The binder covers a surface of the Lactobacillus DUF4160 domain-containing protein where a helical stretch, rich in aromatic and polar side chains, lies beside a strand near the N-terminus.

Target sequence: MPKLFMIGAFAIYFWSNESGEPVHVHVAPKRPSSHSVKFWITQDGQVVLANNNLHLSQHEINFLSRYISLQTKYICEKWKEQFGELTFYC

Starting nanobody: QVQLQESGGGLVQPGGSLRLSCAASGRISGHHLNSWFRQAPGKEREFVAVANSGGDRAFYADSVQGRFTVSRDDAKNTVYLQMNSLKPEDTAVYYCAIQLLGSPDGSYLYWGQGTQVTVSS

Folding the sequences together gives this model.
């Protein structure tokens, strides 16, 4: 399961068993977890909140979204390496 | 192995400007993030700015937005923090950091030693 990078104490990642899904990342404290925040990566390289299962504040969500947006090209490259294709929810 | 050396700190009057430099030694290949943090006496280290390795996107803390700018000179392997309209509240030790993307636990996060910035009349 790839762990893409860290933002402070948050891990940014996707699971190795997400073949066929649109490109997204999860965010969880310290390490990958079943309780996470999920963001879609758009075809235009933007970041859109899918769900907030950690109940993070809007300020935290905005910060994470903007930080992740710095690396959408990298995220898509890693996704394609893992699953062989890119599809986008939006 | 990457070693970071900050420079350019000093004493400046309110409203003044400083440019901090962060020179990296060693090879930085692949995707990475270039960050600046600061720590005032008695406070926790706080985020200041971050830019991607391509330099086309950057993000700033609200407290410095519009006053600070990150830039990079790839030929010199150096990242800069241009600080304008400085305020006493900007007084801190400033640290640069590089995060290599793909680090499983942040073990590839490299920090500089810090450079002091003091804004005082």
């Amino acid at each position: 399961m790839p762990k893409l990078f860290m933002i402070g104490a948050f891990a940014i990642y996707f699971w190795s068993n997400e073949s066929g899904e649109p490109v997204h990342v999860h965010v969880a404290p310290k390490r990958p977890s079943s309780h996470s925040v999920k963001f879609w990566i758009t075809q235009d390289g933007q970041v859109v909140l899918a769900n907030n299962n950690l109940h993070l504040s809007q300020h935290e969500i905005n910060f994470l979204s903007r930080y992740i947006s710095l690396q959408t090209k990298y995220i898509c490259e890693k996704w394609k390496e893992q699953f062989g294709e890119l599809t986008f929810y939006c | 192995q990457v070693q970071l050396q900050e420079s350019g700190g000093g004493l400046v009057q309110p409203g003044g400007s400083l440019r901090l430099s962060c020179a990296a030694s060693g090879r930085i290949s692949g995707h990475h993030l270039n960050s600046w943090f600061r720590q005032a006496p008695g406070k926790e280290r706080e985020f200041v700015a971050v830019a991607n390795s391509g330099g086309d996107r950057a993000f700033y803390a609200d407290s410095v937005q519009g006053r600070f700018t990150v830039s990079r000179d790839d030929a010199k392997n150096t990242v800069y923090l241009q600080m304008n309209s400085l305020k006493p509240e900007d007084t801190a030790v400033y640290y640069c950091a590089i995060q290599l993307l793909g680090s499983p636990d942040g073990s590839y996060l490299y920090w500089g030693q810090g450079t002091q910035v003091t804004v005082s009349s």

Both chains are numbered sequentially, with no antibody numbering scheme. Every structure here is computed, as is every verdict on binding; nothing is measured. Each trial edits the best design so far, called the parent. Edits are always in the binder, and CDR1, CDR2 and CDR3 are its variable loops.

## Position 99

What does Q99F do in CDR3? The calculation disfavors it. An aromatic ring replaces a polar amide, but neither the starting design nor the variant is placed reliably on the target, so no contact explains the result.

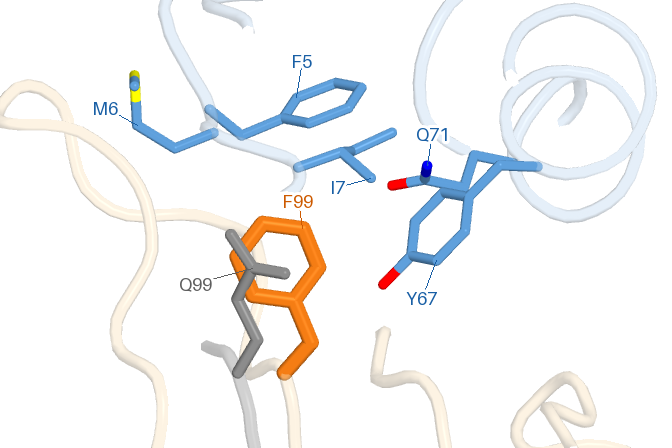
Q99F near target Phe5, Met6 and Tyr67, with the old side chain gray, the new one orange and target residues blue. The close-ups each come from a single predicted structure, whose polar contacts are dashed; the text goes by what most predictions agree on, which may be fewer bonds.

## CDR1 with CDR3

How do H31L, L33F, Q99R and P104R fare together? Predicted affinity decreases. CDR1 becomes more hydrophobic and CDR3 more positive, but the pose stays uncertain and no single edit can be blamed.

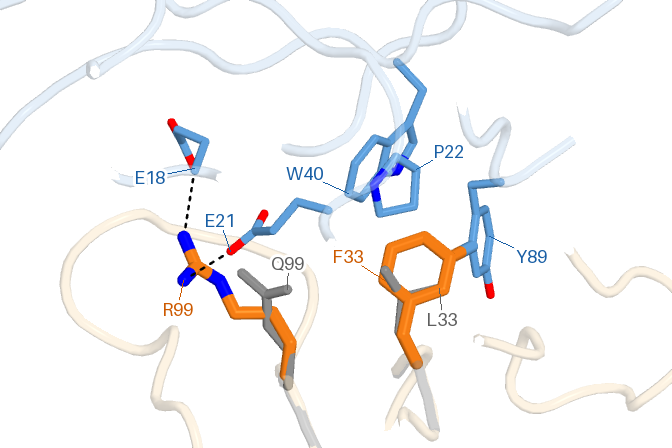
L33F and Q99R with target Glu18, Glu21 and Trp40, the old binder laid onto the new pose.

## Position 59

What follows from F59Q in CDR2? The variant is a poorer predicted binder. Losing the ring may remove useful hydrophobic surface, though neither model is dependable enough to show it.

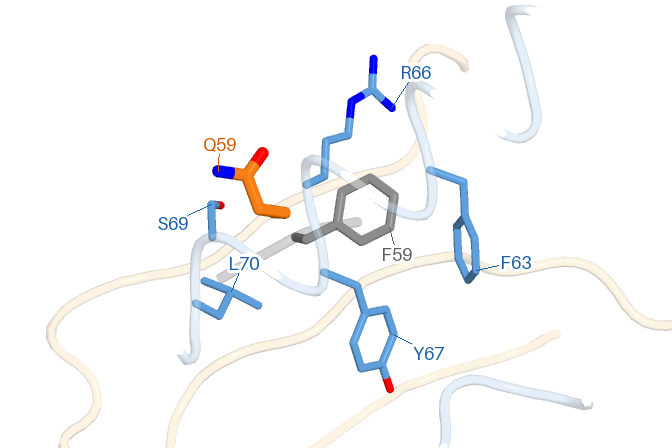
F59Q beside target Phe63, Arg66 and Tyr67.

## Position 33

Does L33I matter in CDR1? Predicted affinity is about the same, and the parent stays. Ile33 does settle against the target's Phe5, Tyr67 and Gln71, whereas the parent has no trustworthy placement, but this brings no clear gain.

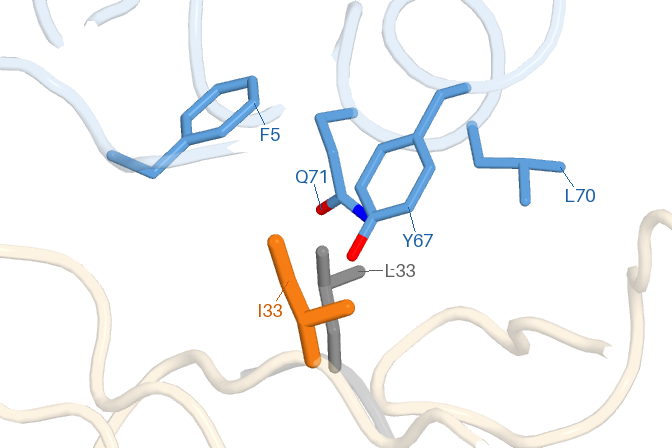
L33I among target Phe5, Tyr67, Leu70 and Gln71.

## Position 105

What about D105F in CDR3? The calculation is essentially indifferent. Trading a negative charge for a ring leaves the pose unresolved, and the edit is not kept.

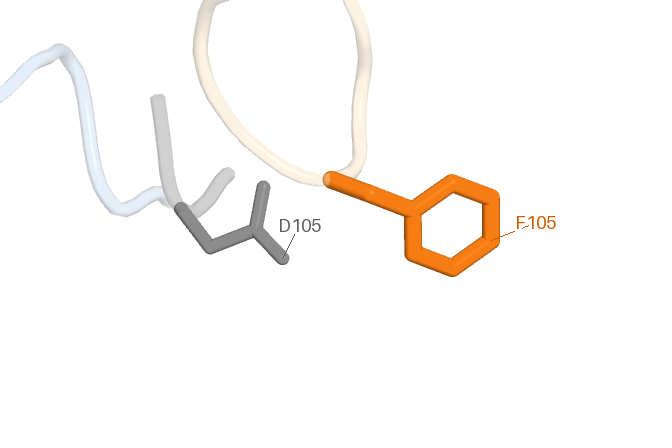
D105F, the old binder laid onto the new pose, with no target residue close enough to draw.

## Position 102

How does CDR3 respond to G102S? The modelled interface deteriorates. Glycine allows backbone shapes that serine adopts less easily, a possible cause that these uncertain poses cannot confirm.

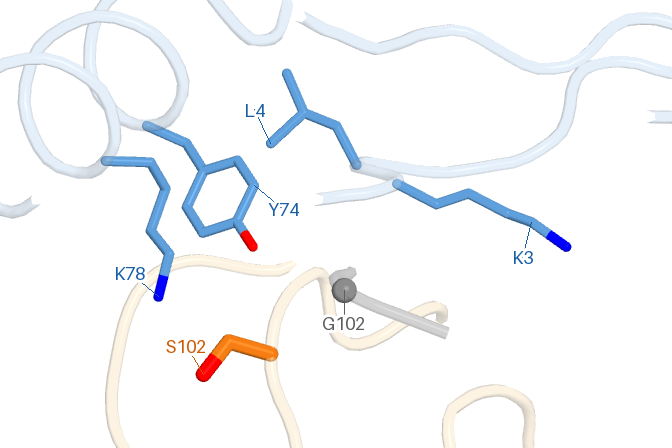
G102S near target Lys3, Leu4 and Tyr74.

## Position 105 again

And D105E, which lengthens the side chain but keeps its charge? Predicted binding holds level, and the parent is retained. The placement remains doubtful, but with phenylalanine also neutral, this position seems tolerant.

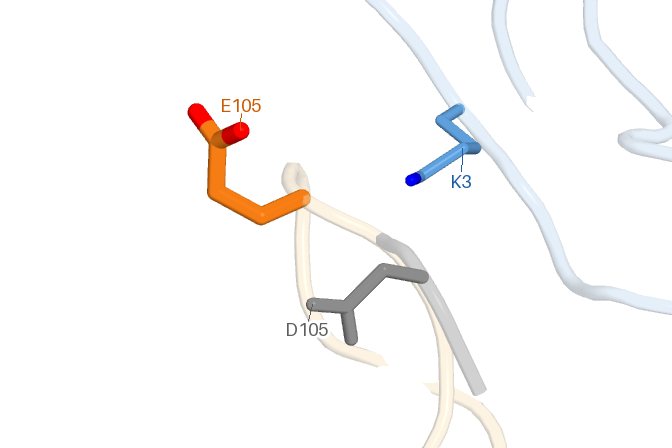
D105E with target Lys3, the old binder laid onto the new pose.

## Position 53

What does S53D do in CDR2? The calculation favors it, and the variant becomes the parent. The binder now has a defined pose, yet Asp53 makes no consistent contact with the target. The contacts do not explain the gain, which may be an indirect effect on the loop.

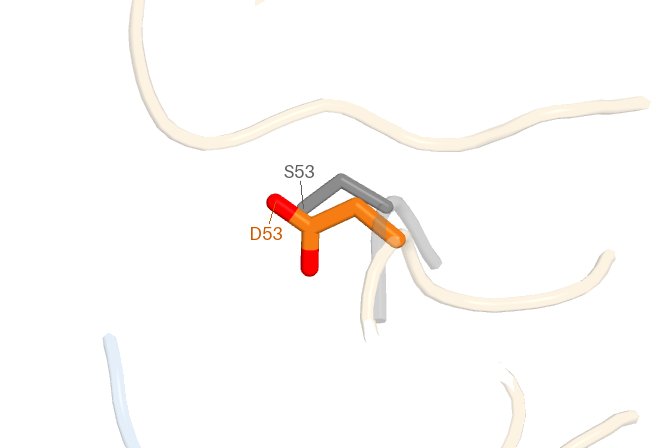
S53D, with no target residue close enough to draw.

## Leucine at 102

What happens with G102L? Predicted affinity falls. In the parent, the backbone of Gly102 hydrogen-bonds to the target's Tyr74; with leucine, the pose becomes unreliable. Since serine is also disfavored, this turn of CDR3 may need glycine's flexibility or small size.

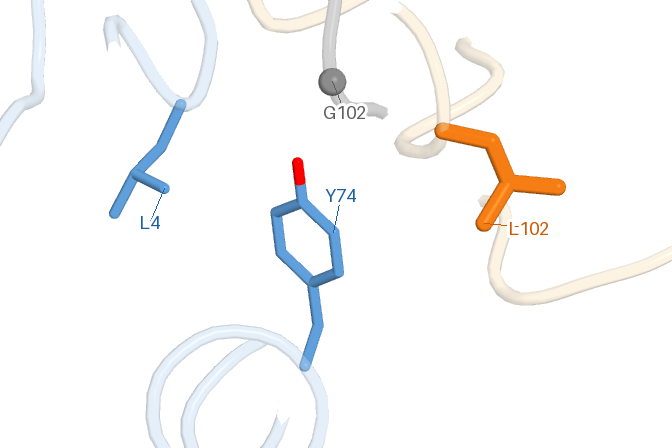
G102L beside target Leu4 and Tyr74.

## Position 107

How does S107T fare in CDR3? It gives a poorer predicted binder. Ser107 hydrogen-bonds to the backbone of the target's Met6, while the variant has no dependable placement. Threonine keeps the hydroxyl, so its extra methyl group may be the difficulty.

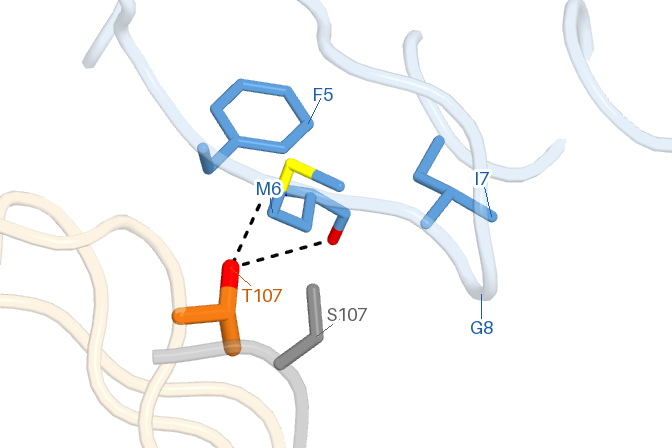
S107T beside target Phe5, Met6 and Ile7.

## Across the loops

What comes of combining L33N, R57K, L101E and G102A? The modelled interface deteriorates sharply, leaving no credible pose. In the parent, Leu33 lies against the target's Tyr67 and Gln71, and Leu101 against Phe5, Gln71 and Tyr74. Arg57 hydrogen-bonds to the target's Thr72 and the backbones of Gly45 and Ser69. Making both leucines polar is plausibly costly, as is altering Gly102, but the effects cannot be separated.

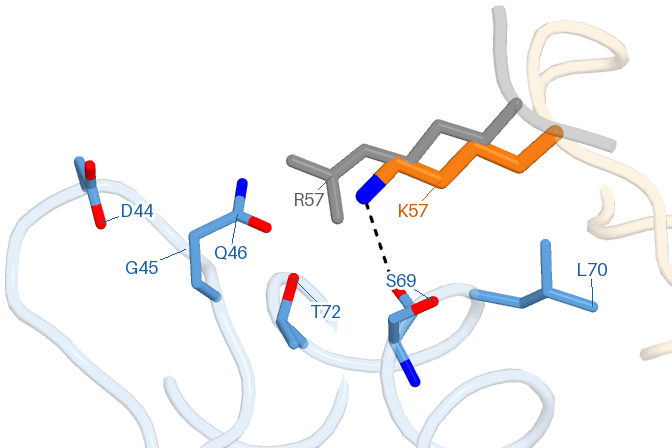
R57K near target Gly45, Ser69 and Thr72.

## Valine at 107

What is the effect of S107V? It is disfavored by the calculation. Valine lacks the hydroxyl that bonds to the backbone of target Met6, and the pose turns uncertain. Both valine and threonine branch next to the backbone, so shape may be their shared problem.

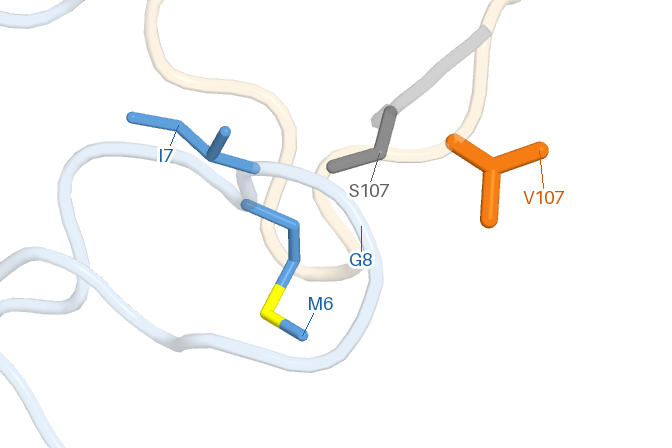
S107V near target Met6, Ile7 and Gly8.

## CDR1 with CDR2

How do L33F, V50L, N52L and F59L act together? Predicted affinity decreases greatly, and the binder cannot be placed reliably. In the parent, Val50 rests on the target's Tyr67 and Leu70, Asn52 grazes Leu70, and Phe59 covers Phe63, Arg66 and Leu70. The replacements are all hydrophobic, so shape may matter here, though no edit is isolated.

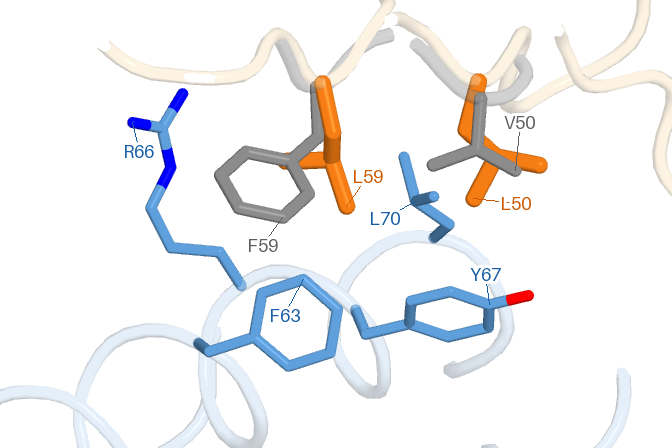
F59L and V50L with target Phe63, Arg66, Tyr67 and Leu70, the variant laid onto the earlier design's pose.

## Phenylalanine at 33

What does L33F do alone? It makes a far better predicted binder, which becomes the parent. Where leucine meets the target's Tyr67 and Gln71, Phe33 also reaches Phe5 and Leu70. Its broad ring appears to fill the space between strand and helix better than leucine or isoleucine.

The surroundings adjust too. The binder's His31 and Asp53 gain hydrogen bonds to target Gln71, and framework Phe47 comes against target Tyr67. Binder Phe59 leaves Leu70, Gln99 loses its hydrogen bond to Tyr67, and Ser107 loses its bond to Met6. The earlier losses in combinations containing L33F therefore probably involve the accompanying edits.

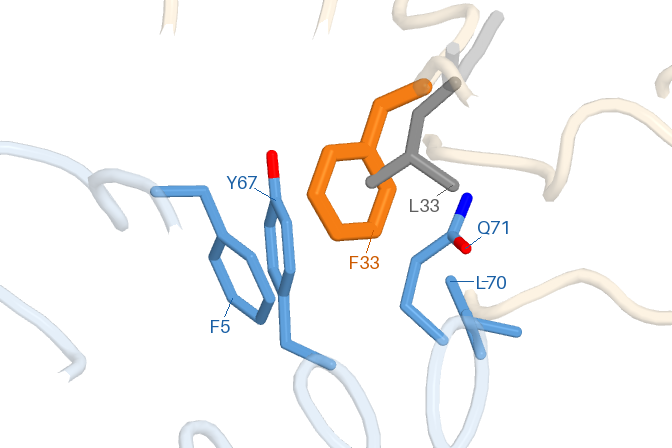
L33F among target Phe5, Tyr67, Leu70 and Gln71.

## Position 33 with CDR3

What results from F33L, L101T, G106R and S107K? The calculation strongly disfavors the set, and the pose loses its definition. Undoing Phe33 probably contributes, as may shortening Leu101. The edits also put long, positive side chains where Gly106 brushes the target's Lys3, Leu4 and Tyr74, and where Ser107 rests on Phe5. Their individual costs are unknown.

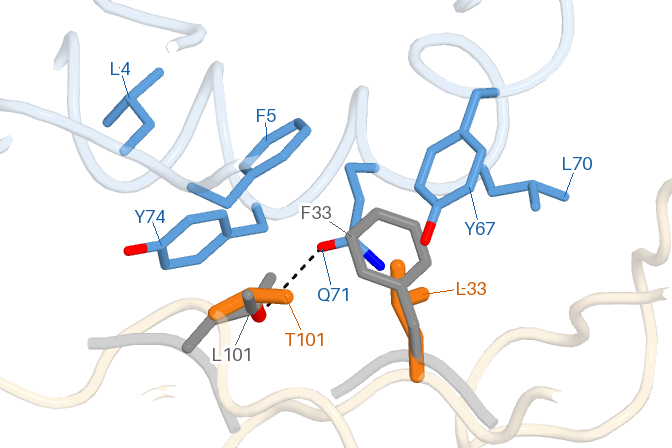
F33L and L101T near target Phe5, Tyr67, Gln71 and Tyr74.

## Positions 31, 57, 58 and 109

How do H31Y, R57K, A58T and L109E fare? The modelled interface improves, and all are carried forward. Tyr31 gives up histidine's hydrogen bonds to the target's Gln71 and Glu77, but lies along Lys73 as well as Tyr74 and Glu77. Lys57 keeps the bond to the backbone of target Ser69, loses arginine's other contacts with that residue, and leans on Leu70. Position 58 still only skims Leu70, and position 109 has no lasting contact. Broader packing may outweigh the lost bonds, but credit belongs to the group.

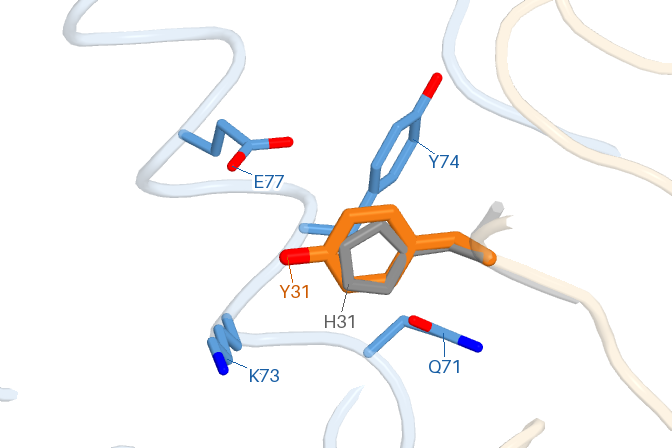
H31Y beside target Gln71, Lys73, Tyr74 and Glu77.

## Positions 31, 33, 53 and 99

What happens with Y31S, F33L, D53S and Q99R? Predicted affinity drops steeply, and no reliable pose remains. The set removes the rings at 31 and 33, the aspartate bonded to target Gln71, and the glutamine now bonded to the backbone of target Met6. Reversing edits that each helped alone probably accounts for some of the loss.

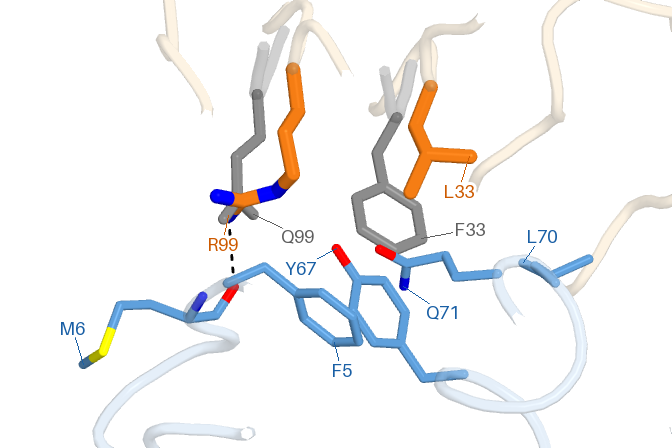
F33L and Q99R near target Phe5, Met6, Tyr67 and Gln71.

## The resulting design

The best design carries S53D, L33F, H31Y, R57K, A58T and L109E. It is a far better predicted binder than the start, with a confidently modelled interface.

Final sequence: QVQLQESGGGLVQPGGSLRLSCAASGRISGYHFNSWFRQAPGKEREFVAVANDGGDKTFYADSVQGRFTVSRDDAKNTVYLQMNSLKPEDTAVYYCAIQLLGSPDGSYEYWGQGTQVTVSS

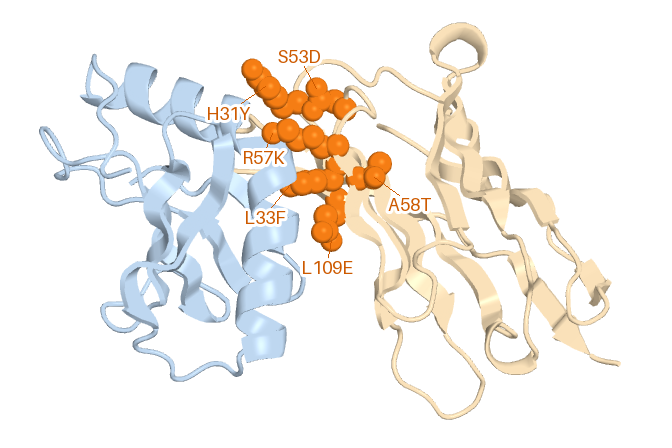
The final complex, target pale blue and binder pale orange, with side chains that differ from the start as orange spheres.

## What the target wants

The predictions favor an aromatic ring at binder position 33, spanning the target's Phe5, Tyr67, Leu70 and Gln71. Hydrophobic side chains surround it: Phe47, Val50 and Phe59 cover the helix around target Phe63, Tyr67 and Leu70, while Leu101 lies on Phe5, Gln71 and Tyr74. Tyr31 extends the cover toward target Lys73 and Glu77, though it is tested only in combination.

Polar groups complete the modelled fit. Asp53, favored over serine, and the backbone of His32 bond to target Gln71. Gln99 and Lys57 bond to the target backbone at Met6 and Ser69, and the backbone of Gly102 to Tyr74.

The predictions favor keeping glycine at 102 and a small, unbranched serine at 107, while 105 appears permissive. They argue against replacing Gln99 with phenylalanine or Phe59 with glutamine and, less certainly, against making the leucine at 101 or the residue at 33 polar.